# Designing a nanobody against 4-carboxymuconolactone decarboxylase

The target is a bacterial 4-carboxymuconolactone decarboxylase, or possibly one domain of it: MSDVTERGLKFFAEIMGDERAEQMRQGITSDGFGAAIGKLATDYAFGAVWTRDGLERKQRSLVVIGVLIAQRQLLELKNHIRIGLTNGLTVREIEEALIQTLPYVGFPAVASATTAIVEVLREQGLDTTTRTAEERGML

The starting nanobody, numbered sequentially along its chain, is: QVQLVESGGGLVQAEGSLRLSCLVSGDLFSVNALGWYRQAPGKQREFVARISGEGDTEYADSVRGRFTISKDNSKKTLYLQMGSLQPEDTAVYYCRLYNFESYWGQGTQVTVSS

Folding the sequences together gives this model.
Amino acid sequence: MSDVTERGLKFFAEIMGDERAEQMRQGITSDGFGAAIGKLATDYAFGAVWTRDGLERKQRSLVVIGVLIAQRQLLELKNHIRIGLTNGLTVREIEEALIQTLPYVGFPAVASATTAIVEVLREQGLDTTTRTAEERGML
Amino acid sequence: QVQLVESGGGLVQAEGSLRLSCLVSGDLFSVNALGWYRQAPGKQREFVARISGEGDTEYADSVRGRFTISKDNSKKTLYLQMGSLQPEDTAVYYCRLYNFESYWGQGTQVTVSS
Repeated sequence: MSDVTERGLKFFAEIMGDERAEQMRQGITSDGFGAAIGKLATDYAFGAVWTRDGLERKQRSLVVIGVLIAQRQLLELKNHIRIGLTNGLTVREIEEALIQTLPYVGFPAVASATTAIVEVLREQGLDTTTRTAEERGML
Repeated sequence: QVQLVESGGGLVQAEGSLRLSCLVSGDLFSVNALGWYRQAPGKQREFVARISGEGDTEYADSVRGRFTISKDNSKKTLYLQMGSLQPEDTAVYYCRLYNFESYWGQGTQVTVSS
């Protein structure tokens, strides 16, 4: 297995845990559907991009979170809130990132992102005062 | 496989101090965020404090100003310095290593008598 692949799998283990990293290792070495996409993600996203110098992991998470809010990719946003917390983002930093996107993505995108983010924060047992639009009766 | 072992719990009088320790096996200690949670009898587990790999800290409002989270990377040990303890701080305290799977310790009991 190449150096970039091993670097990517090591990074994946740090974020996702050892069990999921072993499943990824087995999957990317298989002939199954999605194996090549998984290997490209391992090599390109994790081994070649996330592991670069020049930005801290939490700063990289902020960039990704902003992109996913703008793209309305709520399922993947939830994954990247979990990754952001792992990389050391605070609840306040996540809230400020959400607020920072408002002038550029608009209120409906922020409202949807708020729902997804609060769901993750609640599952993580983190203290938050943020309420979803649904909870406030706005949607 | 990551293992977390808490220690330092015990009985302490109100207004007293106690320091919890959590020894974490493996290389993730320096990279991943770490935290403390607590669970009082009949209540949900609640967040207490967390520290990033870079040393940034976050506290629950109920403990801010009284508790200090820290870590020693060379000893792979997470600490919680608890001061001005009150009976409502009585709980089992758990350390956590953050990731998708989230690793937890077994817990250590802290009891604050009035």

Every structure and binding effect here is computed rather than measured.

Mutant 1 replaces Y with F at position 98 and N with T at position 99, both in CDR3, and its predicted binding is improved. The old residues only graze the target, whereas F98 rests against target L85 and T86, and T99 makes a backbone hydrogen bond to T86. Binder E101 also gains a salt bridge to target R20 and moves away from the like-charged E19. Dropping the tyrosine hydroxyl may help the ring settle, but neither replacement can be credited alone. This design becomes the reference.

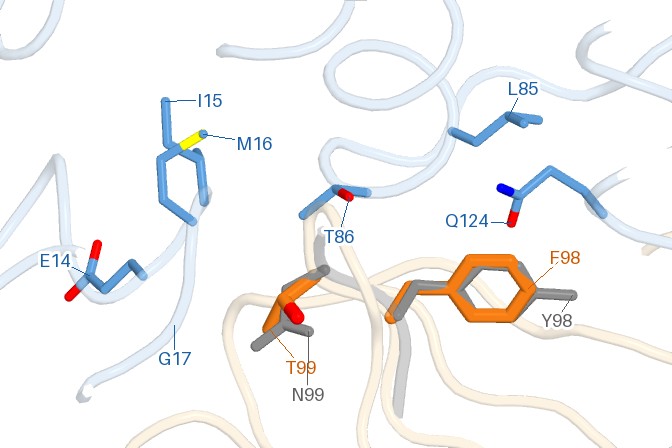
Y to F at 98 and N to T at 99, with old side chains gray, new ones orange, and target residues including L85 and T86 blue. These views use one predicted model apiece and draw its polar contacts as dashes; the text follows the consensus of the predictions, so the two can differ.

Mutant 2 changes Y to S at position 103 in CDR3, and the computed outcome against the reference is a loss. Y103 lies against target G17 and hydrogen bonds to the backbone of D18. Serine keeps a hydroxyl but makes no lasting contact, probably because it is too short.

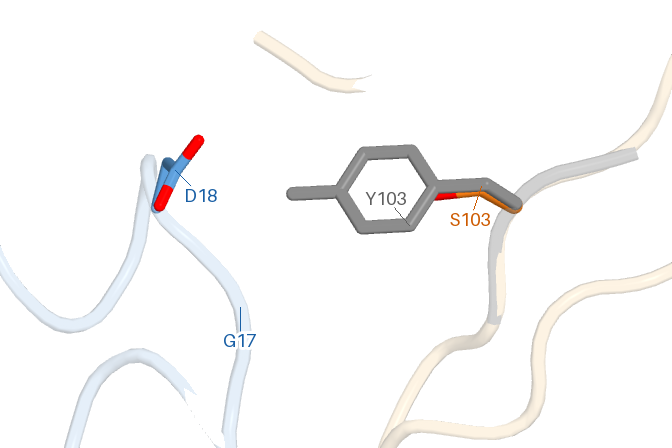
Y to S at 103, with target G17 and D18.

Mutant 3 changes S to Q at position 52 and E to K at position 58, both in CDR2, and the modelled association seems to deteriorate sharply. In the reference, S52 sits against target G88, while E58 touches T90 and V91 and hydrogen bonds to the V91 backbone. The mutant cannot be placed reliably on the target. Glutamine may crowd the loop, and lysine cannot accept a hydrogen bond as glutamate can, but either explanation is a guess.

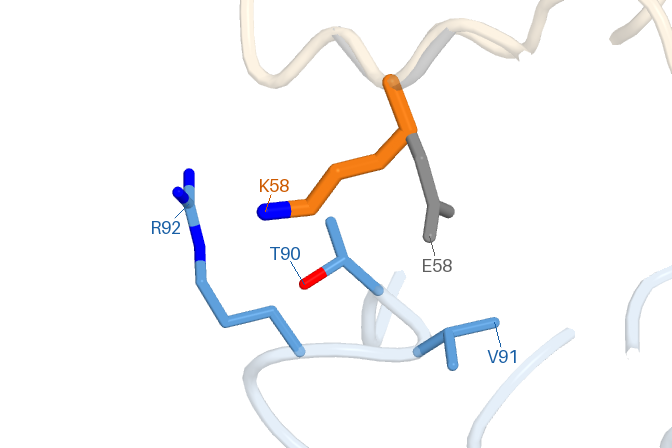
E to K at 58, laid onto the earlier design's pose, with target T90, V91 and R92.

Mutant 4, R to N at position 96 in CDR3, is predicted to grip the target much less firmly than the reference. The long arginine hydrogen bonds to target Q124, and asparagine apparently cannot span the gap. Binder Y103 also loses its bond to the target's D18 backbone.

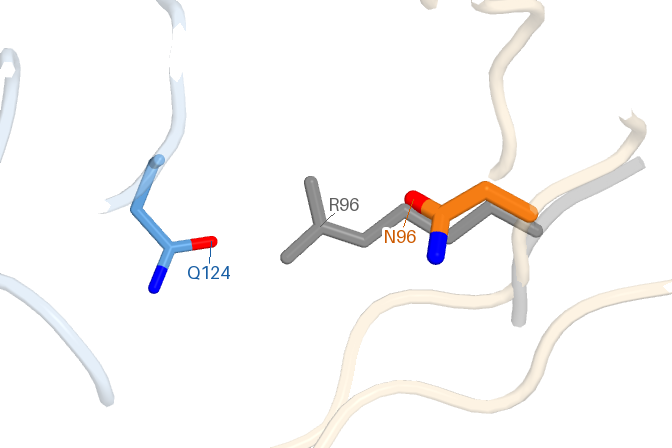
R to N at 96, with target Q124.

Mutant 5 changes F to I at position 100 and E to I at position 101, which should make binding much weaker. F100 nestles among target M16, R20, N79, R82 and I83. Isoleucine keeps the backbone bond to I15 but misses R20 and N79. I101 still touches R20, though without a charge it cannot form the salt bridge, and binder T99 loses its bond to T86. Both shape and charge may contribute.

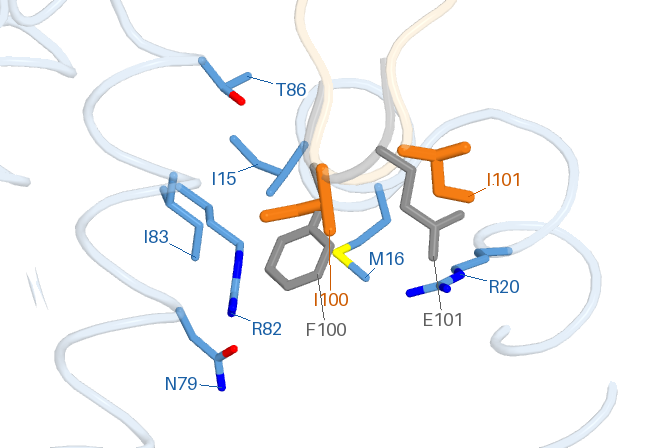
F to I at 100 and E to I at 101, with target residues including M16, R20, N79 and R82.

Mutant 6 changes F to L at position 98 and F to H at position 100, and predicted binding is far lower. No dependable pose emerges. Both phenylalanines press on partly nonpolar surfaces, at target L85 and around M16 and I83, so a smaller leucine and a more polar histidine plausibly fit them less well.

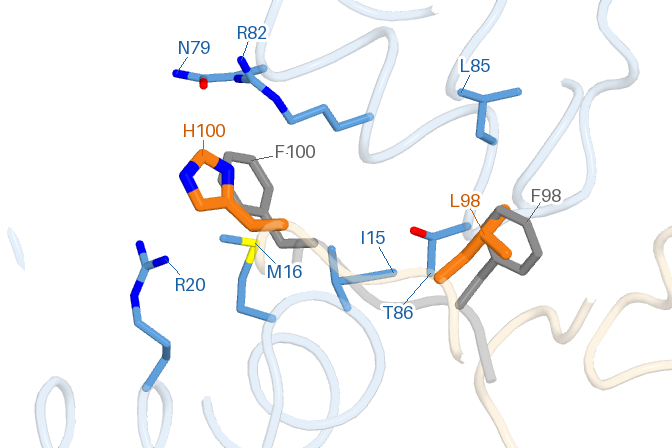
F to L at 98 and F to H at 100, with target residues including M16, R82, L85 and T86.

Mutant 7 changes N to E at position 32 in CDR1, and its modelled binding is severely impaired. N32 hydrogen bonds to the backbone of target E14. Glutamate has no side-chain hydrogen to donate and would bring negative charge close to E14, though the mutant's pose is too uncertain to confirm this explanation.

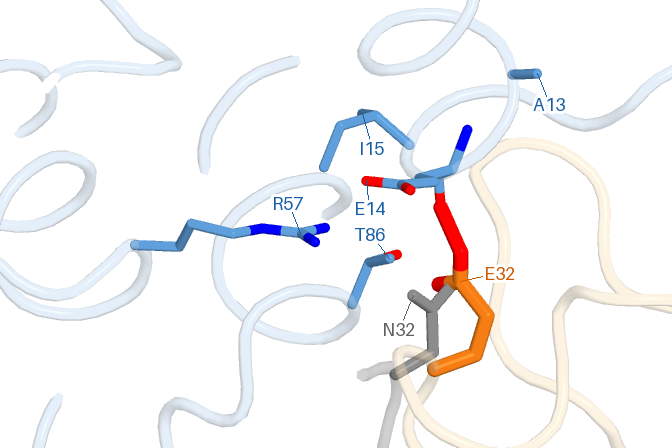
N to E at 32, with target residues including E14, R57 and T86.

Mutant 8 changes N to S at position 32, and the predicted outcome is a large loss. Serine only brushes target E14 and T86, losing the bond to E14, and binder A33 and T99 both lose their backbone bonds to T86. Being neutral and polar is apparently not enough. Asparagine's reach may hold this whole patch in register.

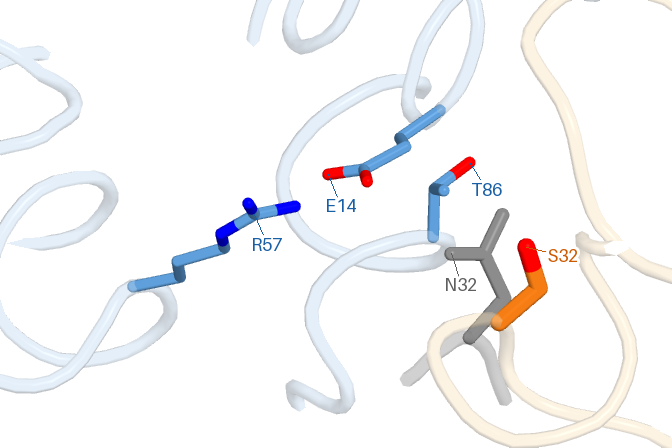
N to S at 32, with target E14, R57 and T86.

Mutant 9 changes L to I at position 28 in CDR1 and F to H at position 98, and the computed association seems to deteriorate greatly. I28 touches target E14 as leucine does, and binder V31 joins it. H98, however, gives up the packing on L85 and only skims T86 and Q124. That makes the polar ring the likelier cause, although it is not tested alone.

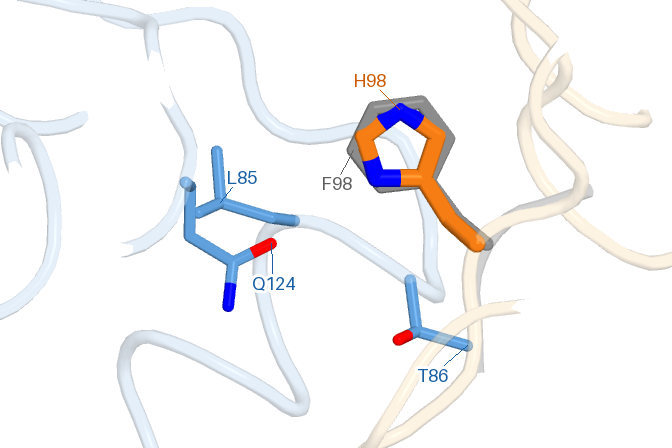
F to H at 98, with target L85, T86 and Q124.

Mutant 10, E to W at position 58, is expected to hold the target far less firmly than the reference. Despite its size, tryptophan keeps none of glutamate's contacts with target T90 and V91. The salt bridge from binder D56 to target K58 also goes, as does binder A33's bond to T86, suggesting that the nanobody shifts on the surface.

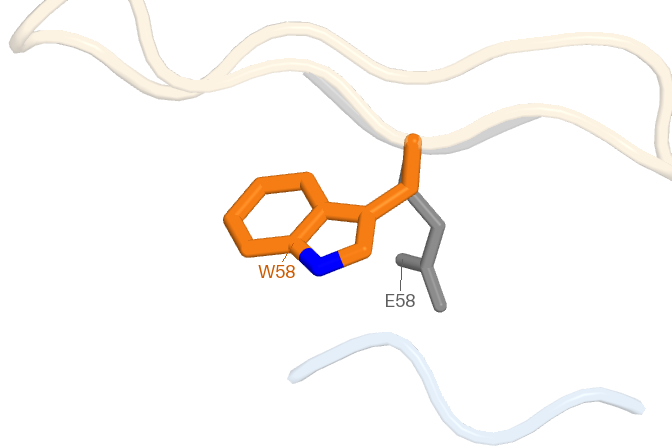
E to W at 58, with the old binder laid onto the new pose and no target residue close enough to draw.

Mutant 11 changes Y to W at position 103, which should make binding much weaker. Tryptophan retains neither contact with target G17 and D18, and binder T99 loses its bond to T86. Since serine also loses hold here, the site seems to need tyrosine's combination of ring and distant hydroxyl.

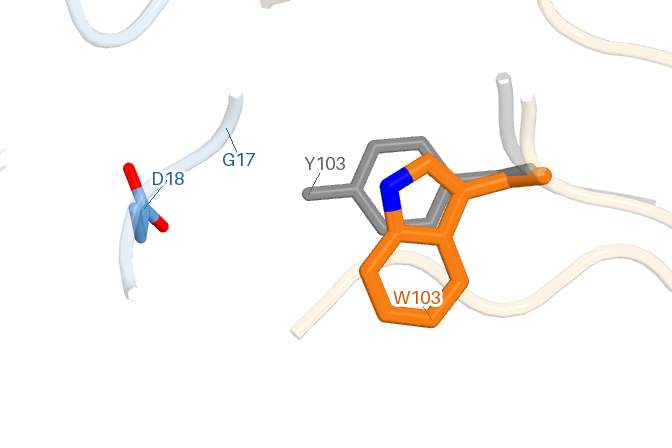
Y to W at 103, with target G17 and D18.

Mutant 12 changes E to W at position 58 and T to M at position 99, and computed binding is far lower. Glutamate's contacts with target T90 and V91 and threonine's bond to T86 give way to an unresolved pose. Tryptophan alone is already costly in mutant 10, so this says little about methionine.

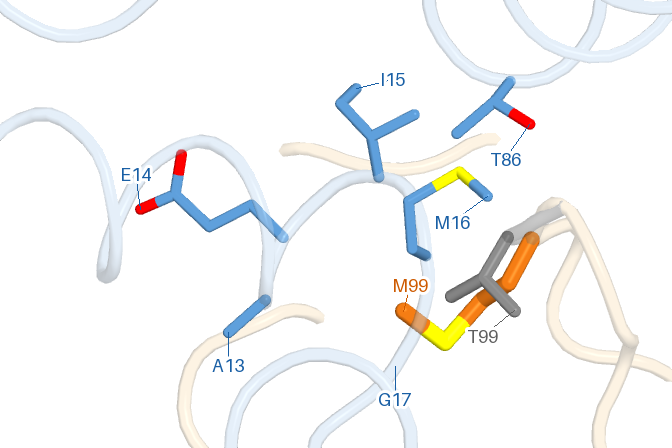
T to M at 99, with target residues including I15, G17 and T86.

Mutant 13 changes E to D at position 101, and its predicted binding is improved. Glutamate forms a salt bridge with target R20 alone, while aspartate pairs with both R20 and R82. Binder F100 also gains a backbone hydrogen bond to R82. The shorter side chain appears to place the same charge where both arginines can share it. This design becomes the reference.

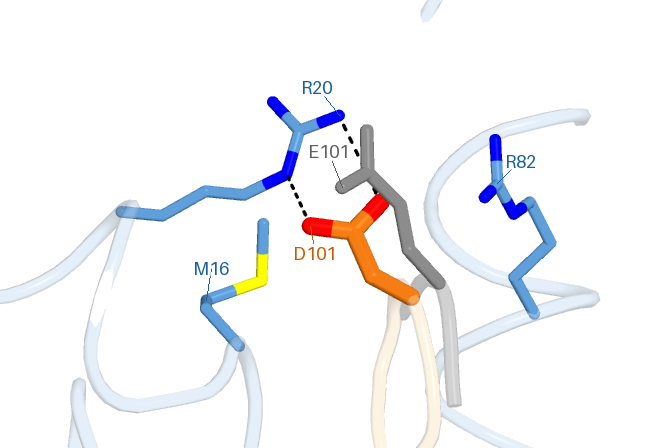
E to D at 101, with target M16, R20 and R82.

Mutant 14 changes L to F at position 28 and Y to L at position 103, and the modelled outcome against the new reference is a loss. F28 extends its contact from target E14 to A13 and D18. But leucine loses Y103's packing on G17 and its hydrogen bonds, which in this reference reach both the backbone and side chain of D18. Binder F98 also leaves L85 and T86, and F100 loses its bond to R82. The extra CDR1 contact apparently does not compensate.

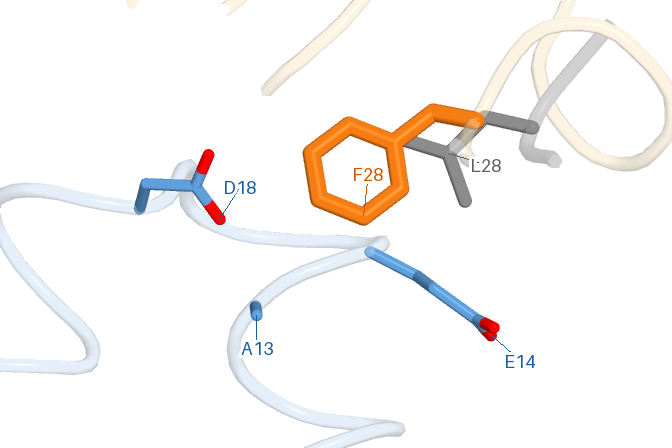
L to F at 28, with target A13, E14 and D18.

Mutant 15 changes T to S at position 99 and F to L at position 100, and the predicted association seems to deteriorate steeply. Serine loses threonine's packing on target G17 and its bond to T86. Leucine, like isoleucine earlier, keeps the bond to I15 but misses R20 and N79. Binder D101 gains contacts with M16, yet loses its R82 salt bridge and approaches the negative E19. Together, the smaller side chains seem to let CDR3 slip.

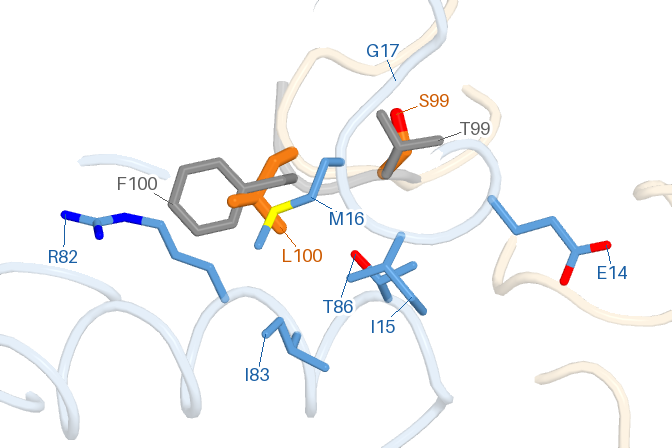
T to S at 99 and F to L at 100, with target residues including M16, G17, R82 and T86.

Mutant 16, L to V at position 28 with F to L at position 98, is predicted to grip much less firmly than the reference. Local contacts do not explain this, since V28 still touches target E14 and L98 still meets L85 and T86. The losses lie elsewhere: binder R50 stops packing on L85, and F100 and D101 lose their bond and salt bridge to R82.

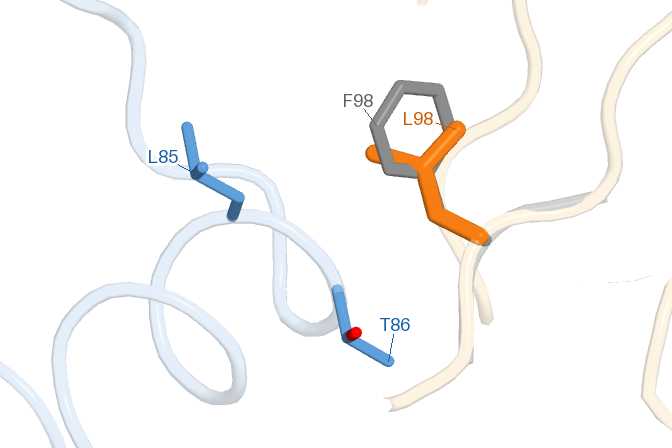
F to L at 98, with target L85 and T86.

Mutant 17 changes L to F at position 28 and N to Y at position 32, which should weaken binding greatly. F28 adds contacts with target K10 and A13, and Y32 bonds to the backbone of A13 instead of E14. A few other contacts appear, but binder A33 loses its bond to T86 and F98 comes off L85 and T86. The two rings may push the nanobody off this central patch.

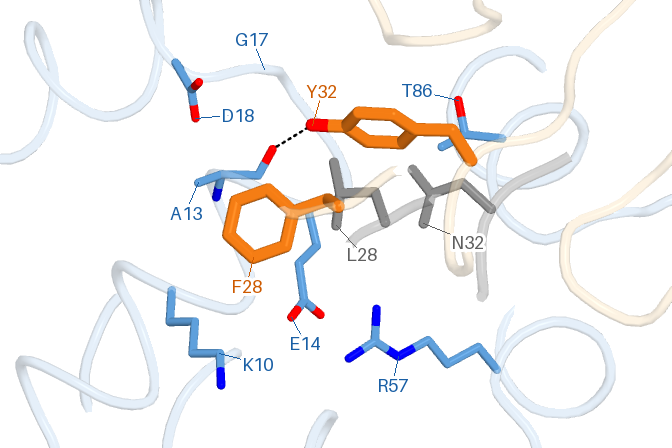
L to F at 28 and N to Y at 32, with target residues including K10, A13, E14 and T86.

Mutant 18 changes D to S at position 101, and predicted binding is lower. Serine only grazes target M16 and R20. Both salt bridges vanish, along with binder F100's bond to R82, suggesting that aspartate's advantage depends on its charge as well as its short length.

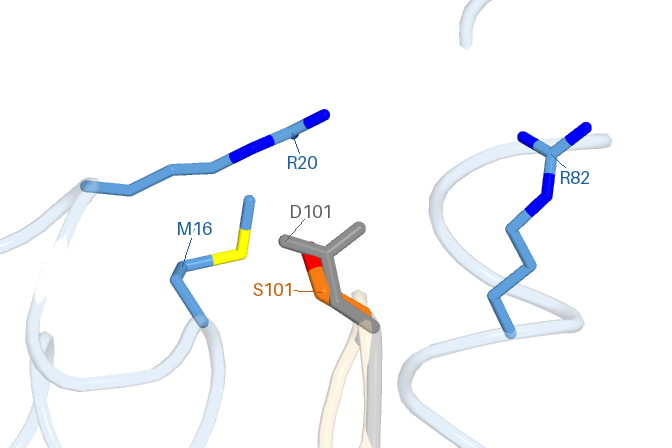
D to S at 101, with target M16, R20 and R82.

The best design overall is mutant 13, carrying Y to F at 98, N to T at 99 and E to D at 101. It has a confidently modelled interface and is predicted to bind far better than the starting nanobody.

Its sequence is: QVQLVESGGGLVQAEGSLRLSCLVSGDLFSVNALGWYRQAPGKQREFVARISGEGDTEYADSVRGRFTISKDNSKKTLYLQMGSLQPEDTAVYYCRLFTFDSYWGQGTQVTVSS

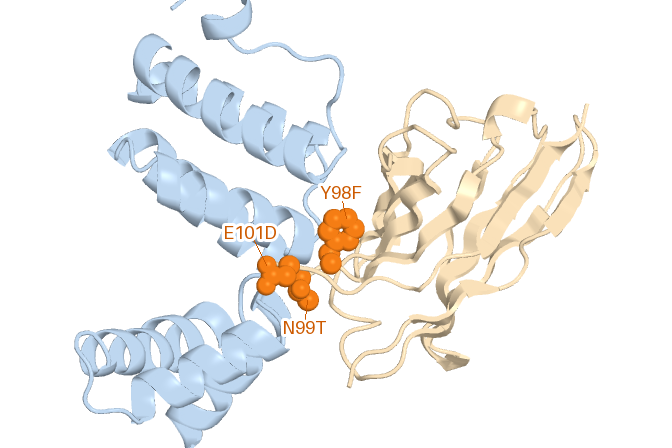
The final complex, with the target pale blue, the binder pale orange and the side chains that differ from the start as orange spheres.

The predictions favor a closely fitted CDR3. The clearest preference is a short acid at binder position 101, shared by target R20 and R82. Long R96 reaches target Q124, and Y103 supplies a ring and hydroxyl for G17 and D18. They also favor F98 against target L85 and T86, T99 bonded to T86, and F100 among M16, R20, N79 and R82, though these three are only ever changed alongside other residues.

Outside CDR3, they favor N32 for the target's E14 backbone and E58 for T90 and V91, with L28 and S52 left as they are. They argue against neutralizing position 101, shortening 96, swapping out Y103 or N32, or putting smaller or more polar residues at 98 and 100. Added bulk at 32 or 58 also fares poorly, and the backbone bonds to target T86 are repeatedly among the contacts lost when predicted binding falls.